# Substitutions in a minibinder against LpoB

The target, penicillin-binding protein activator LpoB from Gammaproteobacteria, is represented by this sequence: MLLTTVSLLTYGHQKNKFFSNLPTNELVQMPPKFKYINWEASLSPLVNNMMLVDGIRKNSLLLVNTIKNNTNGSLKSGQATTMLRSLIAAANSEKFTLIRVDTIKSARINLGLSYEDSLESRSKAIALARYLKAQYVLYSTANGDIKKPELDMQLMLVNTGEIVWDGKGIIIYSK

The starting binder has 73 residues: MFKFNKSLSDEEQDAQARAEIEELKSKGIMSDKEYEFFDKLVKKYESGKMPDEELEWYLNQFLKQKEAEALAQ

Folding the sequences together gives this model.
Amino acid sequence: MLLTTVSLLTYGHQKNKFFSNLPTNELVQMPPKFKYINWEASLSPLVNNMMLVDGIRKNSLLLVNTIKNNTNGSLKSGQATTMLRSLIAAANSEKFTLIRVDTIKSARINLGLSYEDSLESRSKAIALARYLKAQYVLYSTANGDIKKPELDMQLMLVNTGEIVWDGKGIIIYSK
Amino acid sequence: MFKFNKSLSDEEQDAQARAEIEELKSKGIMSDKEYEFFDKLVKKYESGKMPDEELEWYLNQFLKQKEAEALAQ
């Protein structure tokens, strides 16, 4: 990320005057229209379906694992996971008790798990959940092309590794 | 060319963006006024109100302009 980024831009012939009137934010050319992921719209149907699962004991301890970015682009997995946690909390106050984010971070440190290590596999997510004494873990991935990604969510019983619910959805972009 | 590493956590991506504009400022490539503009963009990015591609676009337009200006001198 160092100074070498300047030397990689070897173009003078276009006479690009993008920043002609700083600091007023007056741009020479208009930026393209960027699309944002609507995490609430993307996650809500999956959470609603998950919360219909029968047989979950009242206030079962749930580890919400960070959504794994398995796409060919970048996205803010932490923000996505924060929305996921909020939707679960709003959907049912008695079904799950969510393990706190700070507790999850401390557990990763204590286990010597890097950020990527805890996201790499279902087995590593279950190992983290066992350390935290969770009854369930929600393992989620965003997959495919960043222009048209898909969500895959699995609710797993920590004691057995059994998938007790799974769902697939489409990530929705807003204008 | 600036590009976010998709394997980074949110905090690390925020740090990547912040480090880029601080480096450009410290090396004199980014003026005080330009830094004020990008500081606002990075703060918007840190708050989650800007997608990665948008900040990449702004930074890369700035870098292209600076390279073109350097070659014209």
């Amino acid at each position: 990320m160092l100074l070498t980024t300047v030397s990689l831009l070897t173009y003078g012939h276009q006479k690009n005057k993008f920043f002609s009137n700083l600091p007023t934010n007056e741009l020479v050319q208009m930026p393209p229209k960027f699309k944002y992921i609507n995490w609430e719209a993307s996650l809500s149907p999956l959470v609603n379906n998950m919360m219909l699962v029968d047989g979950i004991r009242k206030n079962s301890l749930l580890l919400v694992n960070t959504i794994k970015n398995n796409t060919n682009g970048s996205l803010k997995s932490g923000q996505a996971t924060t929305m996921l946690r909020s939707l679960i909390a709003a959907a049912n106050s008695e079904k799950f008790t969510l393990i706190r984010v700070d507790t999850i971070k401390s557990a990763r440190i204590n286990l010597g798990l890097s950020y990527e290590d805890s996201l790499e596999s279902r087995s590593k997510a279950i190992a983290l959940a066992r350390y935290l004494k969770a009854q369930y873990v929600l393992y989620s991935t965003a997959n495919g092309d960043i222009k048209k990604p898909e969500l895959d969510m699995q609710l797993m019983l920590v004691n057995t590794g059994e998938i007790v619910w799974d769902g697939k959805g489409i990530i929705i972009y807003s204008k | 060319m600036f590009k976010f590493n998709k394997s980074l956590s949110d905090e690390e991506q925020d740090a990547q963006a912040r480090a880029e504009i601080e480096e450009l400022k410290s090396k004199g490539i980014m003026s005080d006024k330009e830094y004020e503009f990008f500081d606002k963009l990075v703060k918007k990015y840190e708050s989650g109100k800007m997608p990665d591609e948008e900040l990449e676009w702004y930074l890369n337009q700035f870098l292209k302009q600076k390279e073109a200006e350097a070659l014209a001198q």

The site consists largely of target loops. One stretch, T71 to Q79, runs into a helix and offers backbone hydrogen-bonding groups, the S74 hydroxyl and the positive charge of K76. A more hydrophobic part includes target F18, L22, P31, P32, F34 and Y36.

All structures and outcomes here are computed, not measured in a laboratory. Each round alters the binder and compares it with the baseline, the best design so far.

Round 1. The binder is altered by W57→I, and its predicted grip loosens greatly. W57 rests against target M30, P31, P32 and F34, whereas the variant cannot be placed reliably. Isoleucine probably cannot replace the broad ring that covers this proline-rich surface.

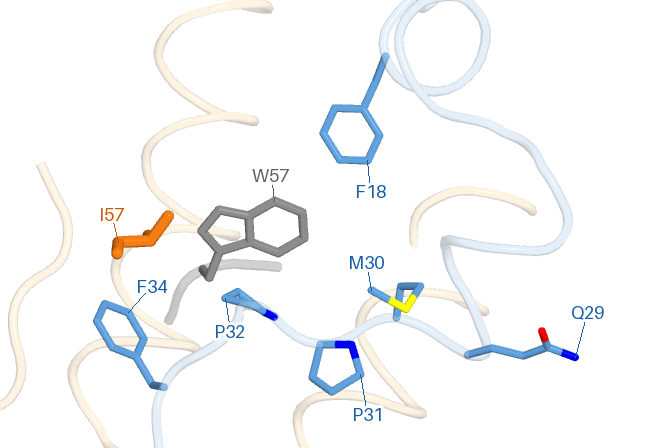
W57→I near target F18, Q29, M30, P31, P32 and F34, with the old side chain gray, the new one orange and target residues blue. In every panel, a dashed line is a polar contact in that particular model; the discussion ignores those that don't recur across predictions.

Round 2. The next entry, Y45→R, is a predicted regression from the baseline. Y45 lies against target K76 and hydrogen-bonds to it through its own backbone. The variant has no dependable modelled position, possibly because arginine brings positive charge beside the lysine.

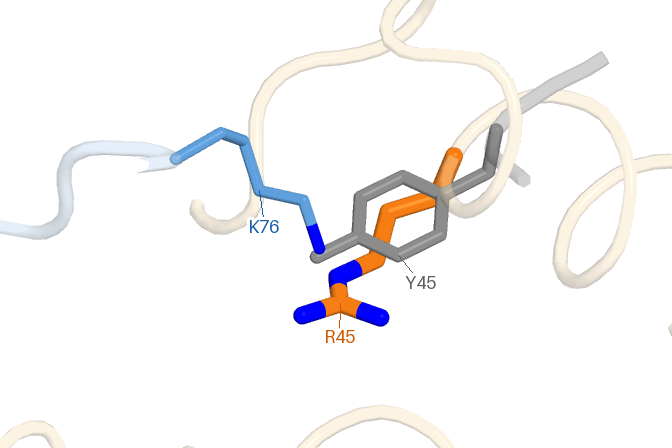
Y45→R beside target K76.

Round 3. Under evaluation is Q13→K, and the result is a tighter predicted binder. Q13 only grazes target S74, L75 and K76. With lysine the binder shifts, and K13 hydrogen-bonds to target S74 and the L75 backbone, suggesting that its longer reach suits this loop. This becomes the baseline.

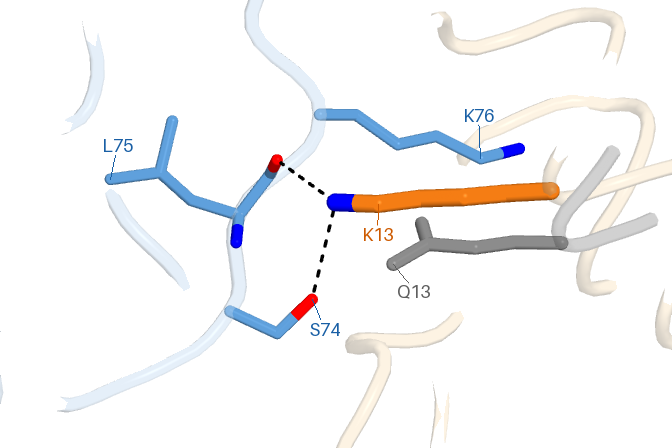
Q13→K beside target S74, L75 and K76.

Round 4. The expected effect of E54→V with Q65→L is much weaker binding. V54 keeps the contact E54 has with target F34 and adds P32, while L65 meets target F18, where Q65 now has no lasting contact. The binder moves, making new contacts through E46, K49 and P51, but its K6 loses target T71, G73 and S74. That loss may outweigh the gains, though neither substitution can be blamed alone.

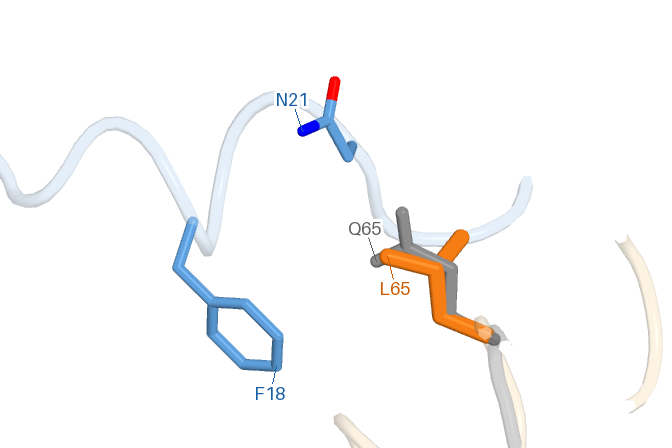
Q65→L near target F18 and N21, with the old binder overlaid on the new pose.

Round 5. For K6→F with D10→E, binding is expected to fall sharply. In the baseline, K6 hydrogen-bonds to the target T71 backbone and touches G73 and S74, while D10 bonds to the backbone of target S77, G78 and Q79. The variant finds no convincing placement, and either change could be responsible.

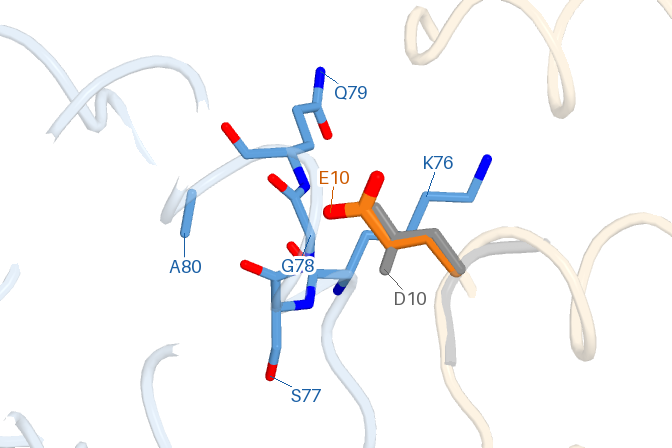
D10→E near target K76, S77, G78, Q79 and A80, with the variant overlaid on the earlier pose.

Round 6. The K13→M variant, set against the baseline, is a much weaker predicted binder. Its position on the target is uncertain. Methionine is long and flexible but lacks the amino group that bonds to target S74 and L75, so length alone appears insufficient.

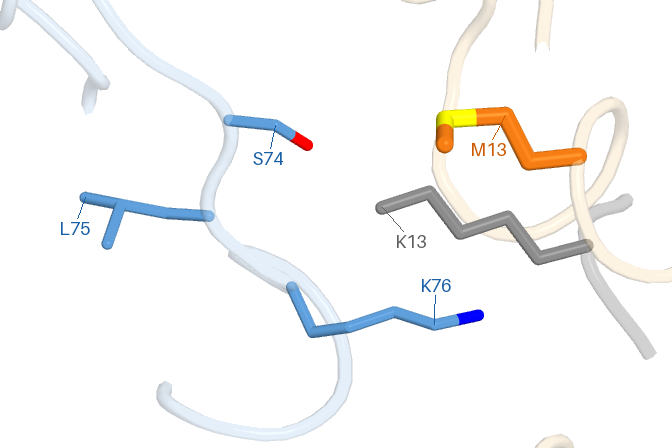
K13→M beside target S74, L75 and K76.

Round 7. The binder is altered by D52→E, which loosens its modelled grip. Both acids touch and hydrogen-bond to target S74, but with glutamate the binder shifts and its K13 loses the bond to that serine. The extra methylene may disturb an arrangement the two binder residues share.

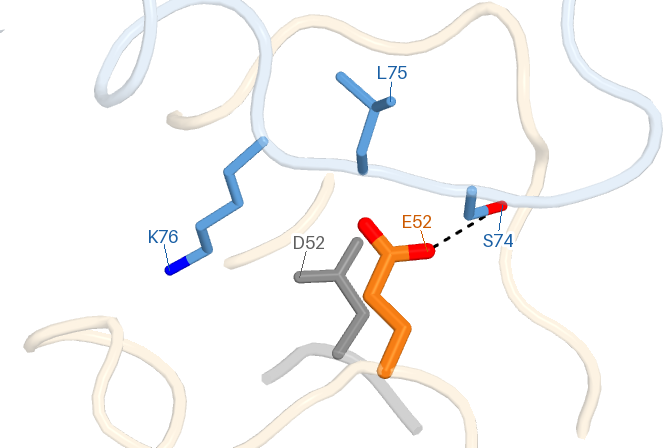
D52→E beside target S74, L75 and K76.

Round 8. The paired entry E12→Q and E22→D is a predicted improvement on the baseline. Both positions lie in the binder's first helix, and neither holds a steady target contact before or after. The contacts do not explain the gain, and the two effects cannot be separated. Both substitutions are carried forward.

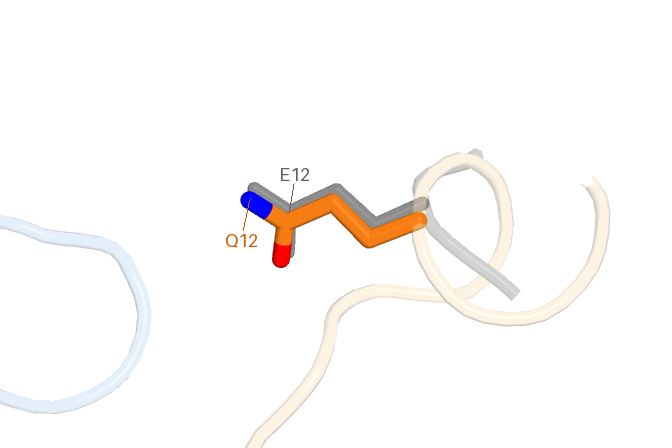
E12→Q, with no target residue near enough to draw.

Round 9. Now E53→D is evaluated, and the resulting binder is predicted to be tighter. This residue in the binder's third helix leans on target F34 both before and after. The side chain shortens and keeps its charge, but the contacts do not reveal why that helps. D53 joins the baseline.

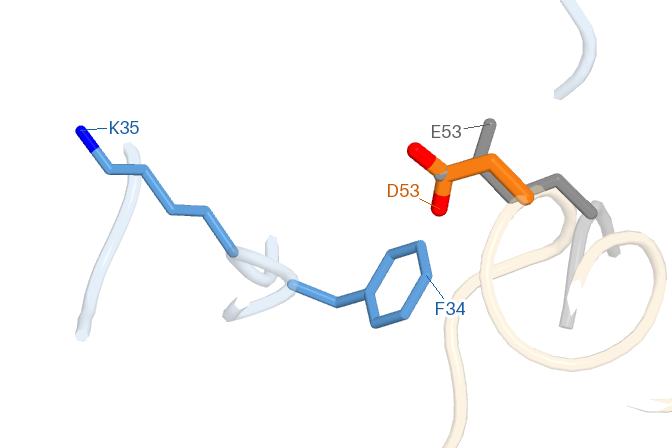
E53→D beside target F34 and K35.

Round 10. The computed effect of D10→T is that binding gets much weaker. Threonine still touches target K76 and bonds to the G78 and Q79 backbone, but loses the S77 bond and the packing against G78. The binder shifts, and its D52 loses the contacts it has by now with target L75. A carboxylate probably suits the backbone amides at the start of this target helix better than a hydroxyl does.

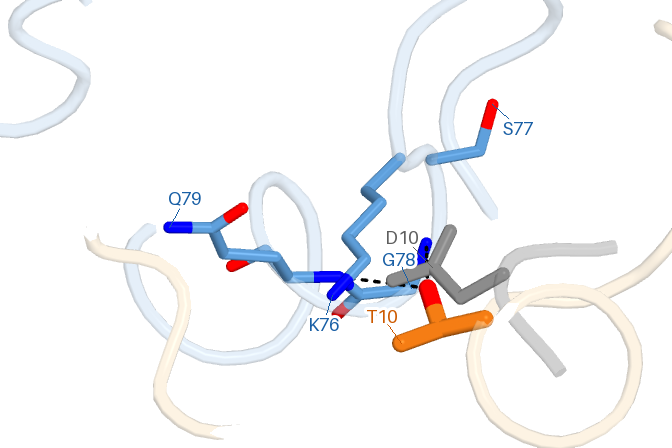
D10→T beside target K76, S77, G78 and Q79.

Round 11. For E11→M, the prediction is a steep fall in binding. E11, which forms a salt bridge with target K105 in the starting design, only brushes it in the baseline. M11 has no persistent contact, the binder moves, and its Q65 leaves target F18. Lost charge attraction may contribute, although so light a contact hardly explains the size of the drop.

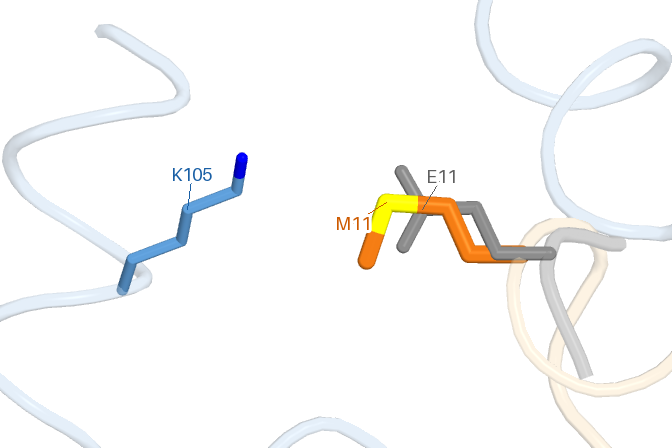
E11→M near target K105.

Round 12. The K13→Q variant is modelled as far weaker than the baseline. Restoring glutamine trades the hydrogen bonds to target S74 and L75 for glancing contact. Binder G48 and D52 also lose their bonds to target Q79 and L75, respectively. New packing of binder F37 on target L27, and of binder Y58 on target P31, apparently cannot compensate.

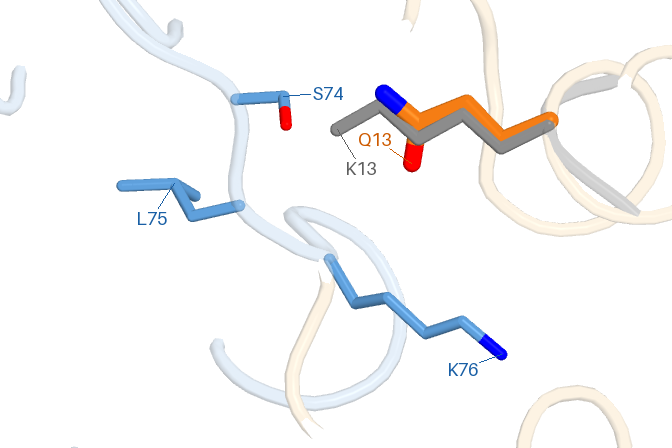
K13→Q near target S74, L75 and K76, with the old binder overlaid on the new pose.

Round 13. The binder is altered by D10→E alone, and its predicted grip is greatly loosened. No reliable placement emerges, so this change is damaging even without the K6→F of round 5. Since the charge is unchanged, the bonds to the target's S77 to Q79 backbone seem to need the shorter reach of aspartate.

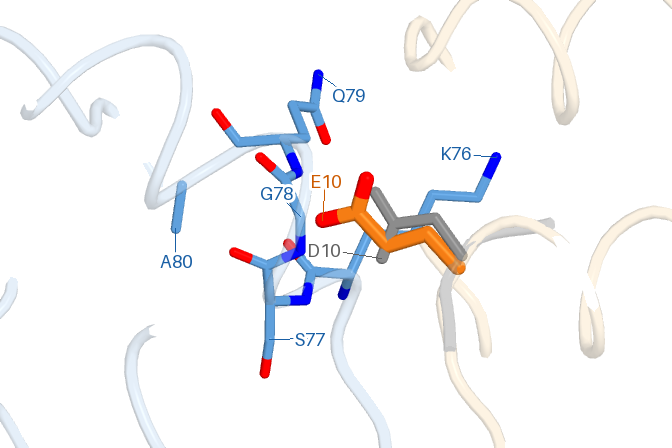
D10→E near target K76, S77, G78, Q79 and A80, with the variant superimposed on the earlier pose.

Round 14. The entry E11→Q is a computed step back from the baseline. The faint contact with target K105 disappears. Glutamine costs less than methionine, perhaps because it stays polar, but both results suggest that negative charge is useful here.

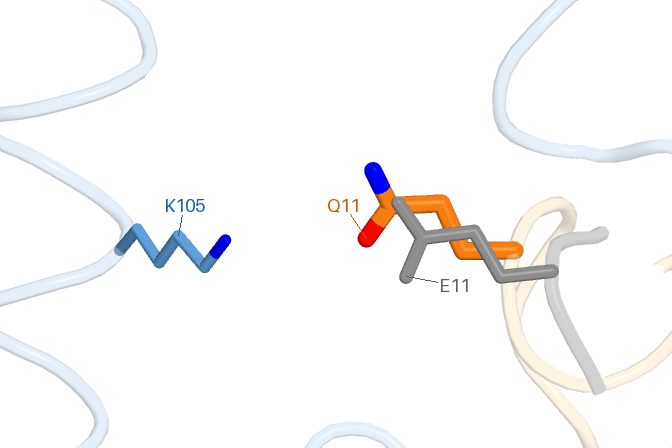
E11→Q near target K105.

Round 15. With K13→R under evaluation, the binder is predicted to be much looser. Arginine keeps the positive charge, yet the variant cannot be positioned with confidence. Its bulky, flat guanidinium group may not fit where lysine bonds to target S74 and L75.

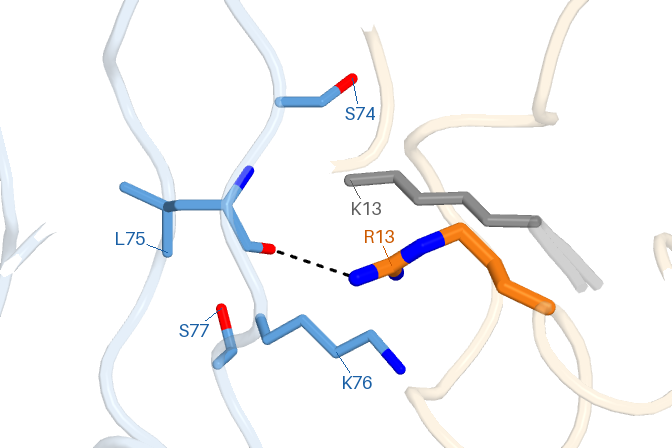
K13→R beside target S74, L75, K76 and S77.

Round 16. The expected effect of D52→N is far weaker binding. D52 nestles against target S74 and L75, bonding to the serine and to the leucine backbone, while the variant yields no trustworthy arrangement. Asparagine is similar in size but neutral, and swaps an acceptor oxygen for a donor group. Together with round 7, this suggests that both length and carboxylate chemistry matter.

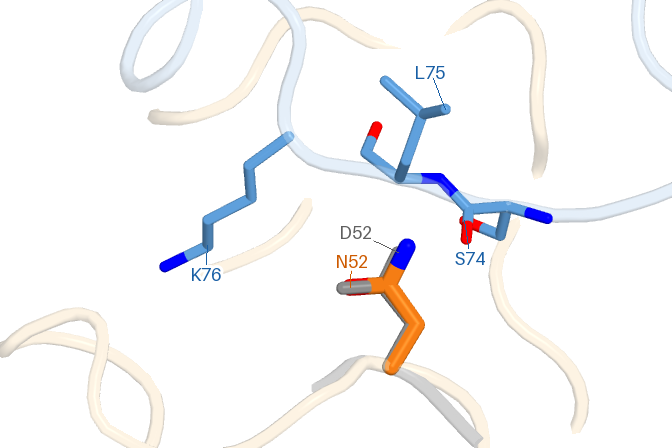
D52→N near target S74, L75 and K76, with the variant overlaid on the earlier pose.

The best design is the baseline reached in round 9, carrying E12→Q, Q13→K, E22→D and E53→D. Its interface is modelled with confidence, and it is predicted to bind far better than the starting binder.

Its sequence is: MFKFNKSLSDEQKDAQARAEIDELKSKGIMSDKEYEFFDKLVKKYESGKMPDDELEWYLNQFLKQKEAEALAQ

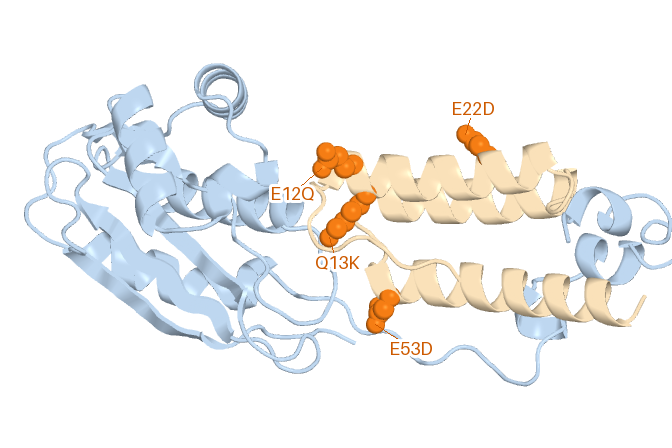
The final complex, with the target pale blue, the binder pale orange and side chains that differ from the start shown as orange spheres.

The predictions favor a binder that meets the target's T71 to Q79 stretch with precisely sized polar side chains. That means aspartate at binder position 10 for the S77 to Q79 backbone, and lysine at 13 with aspartate at 52 for S74 and L75. Beside target K76, tyrosine is preferred to arginine at 45, and near target K105, glutamate is preferred to the neutral residues tried at 11. Binder K6 holds the target T71 backbone and binder D14 forms a salt bridge with target K76, though neither is tested alone.

On the hydrophobic surface, the predictions favor tryptophan at 57 across target P31, P32 and F34, with aspartate rather than glutamate at 53. Binder Q12 and D22 are favored as a pair, for reasons the contacts leave open. The changes to avoid are shrinking W57 to isoleucine, gaining hydrophobic contact at the expense of the loop's hydrogen bonds, and treating similar residues as interchangeable at 10, 13 and 52, where even conservative substitutions weaken predicted binding.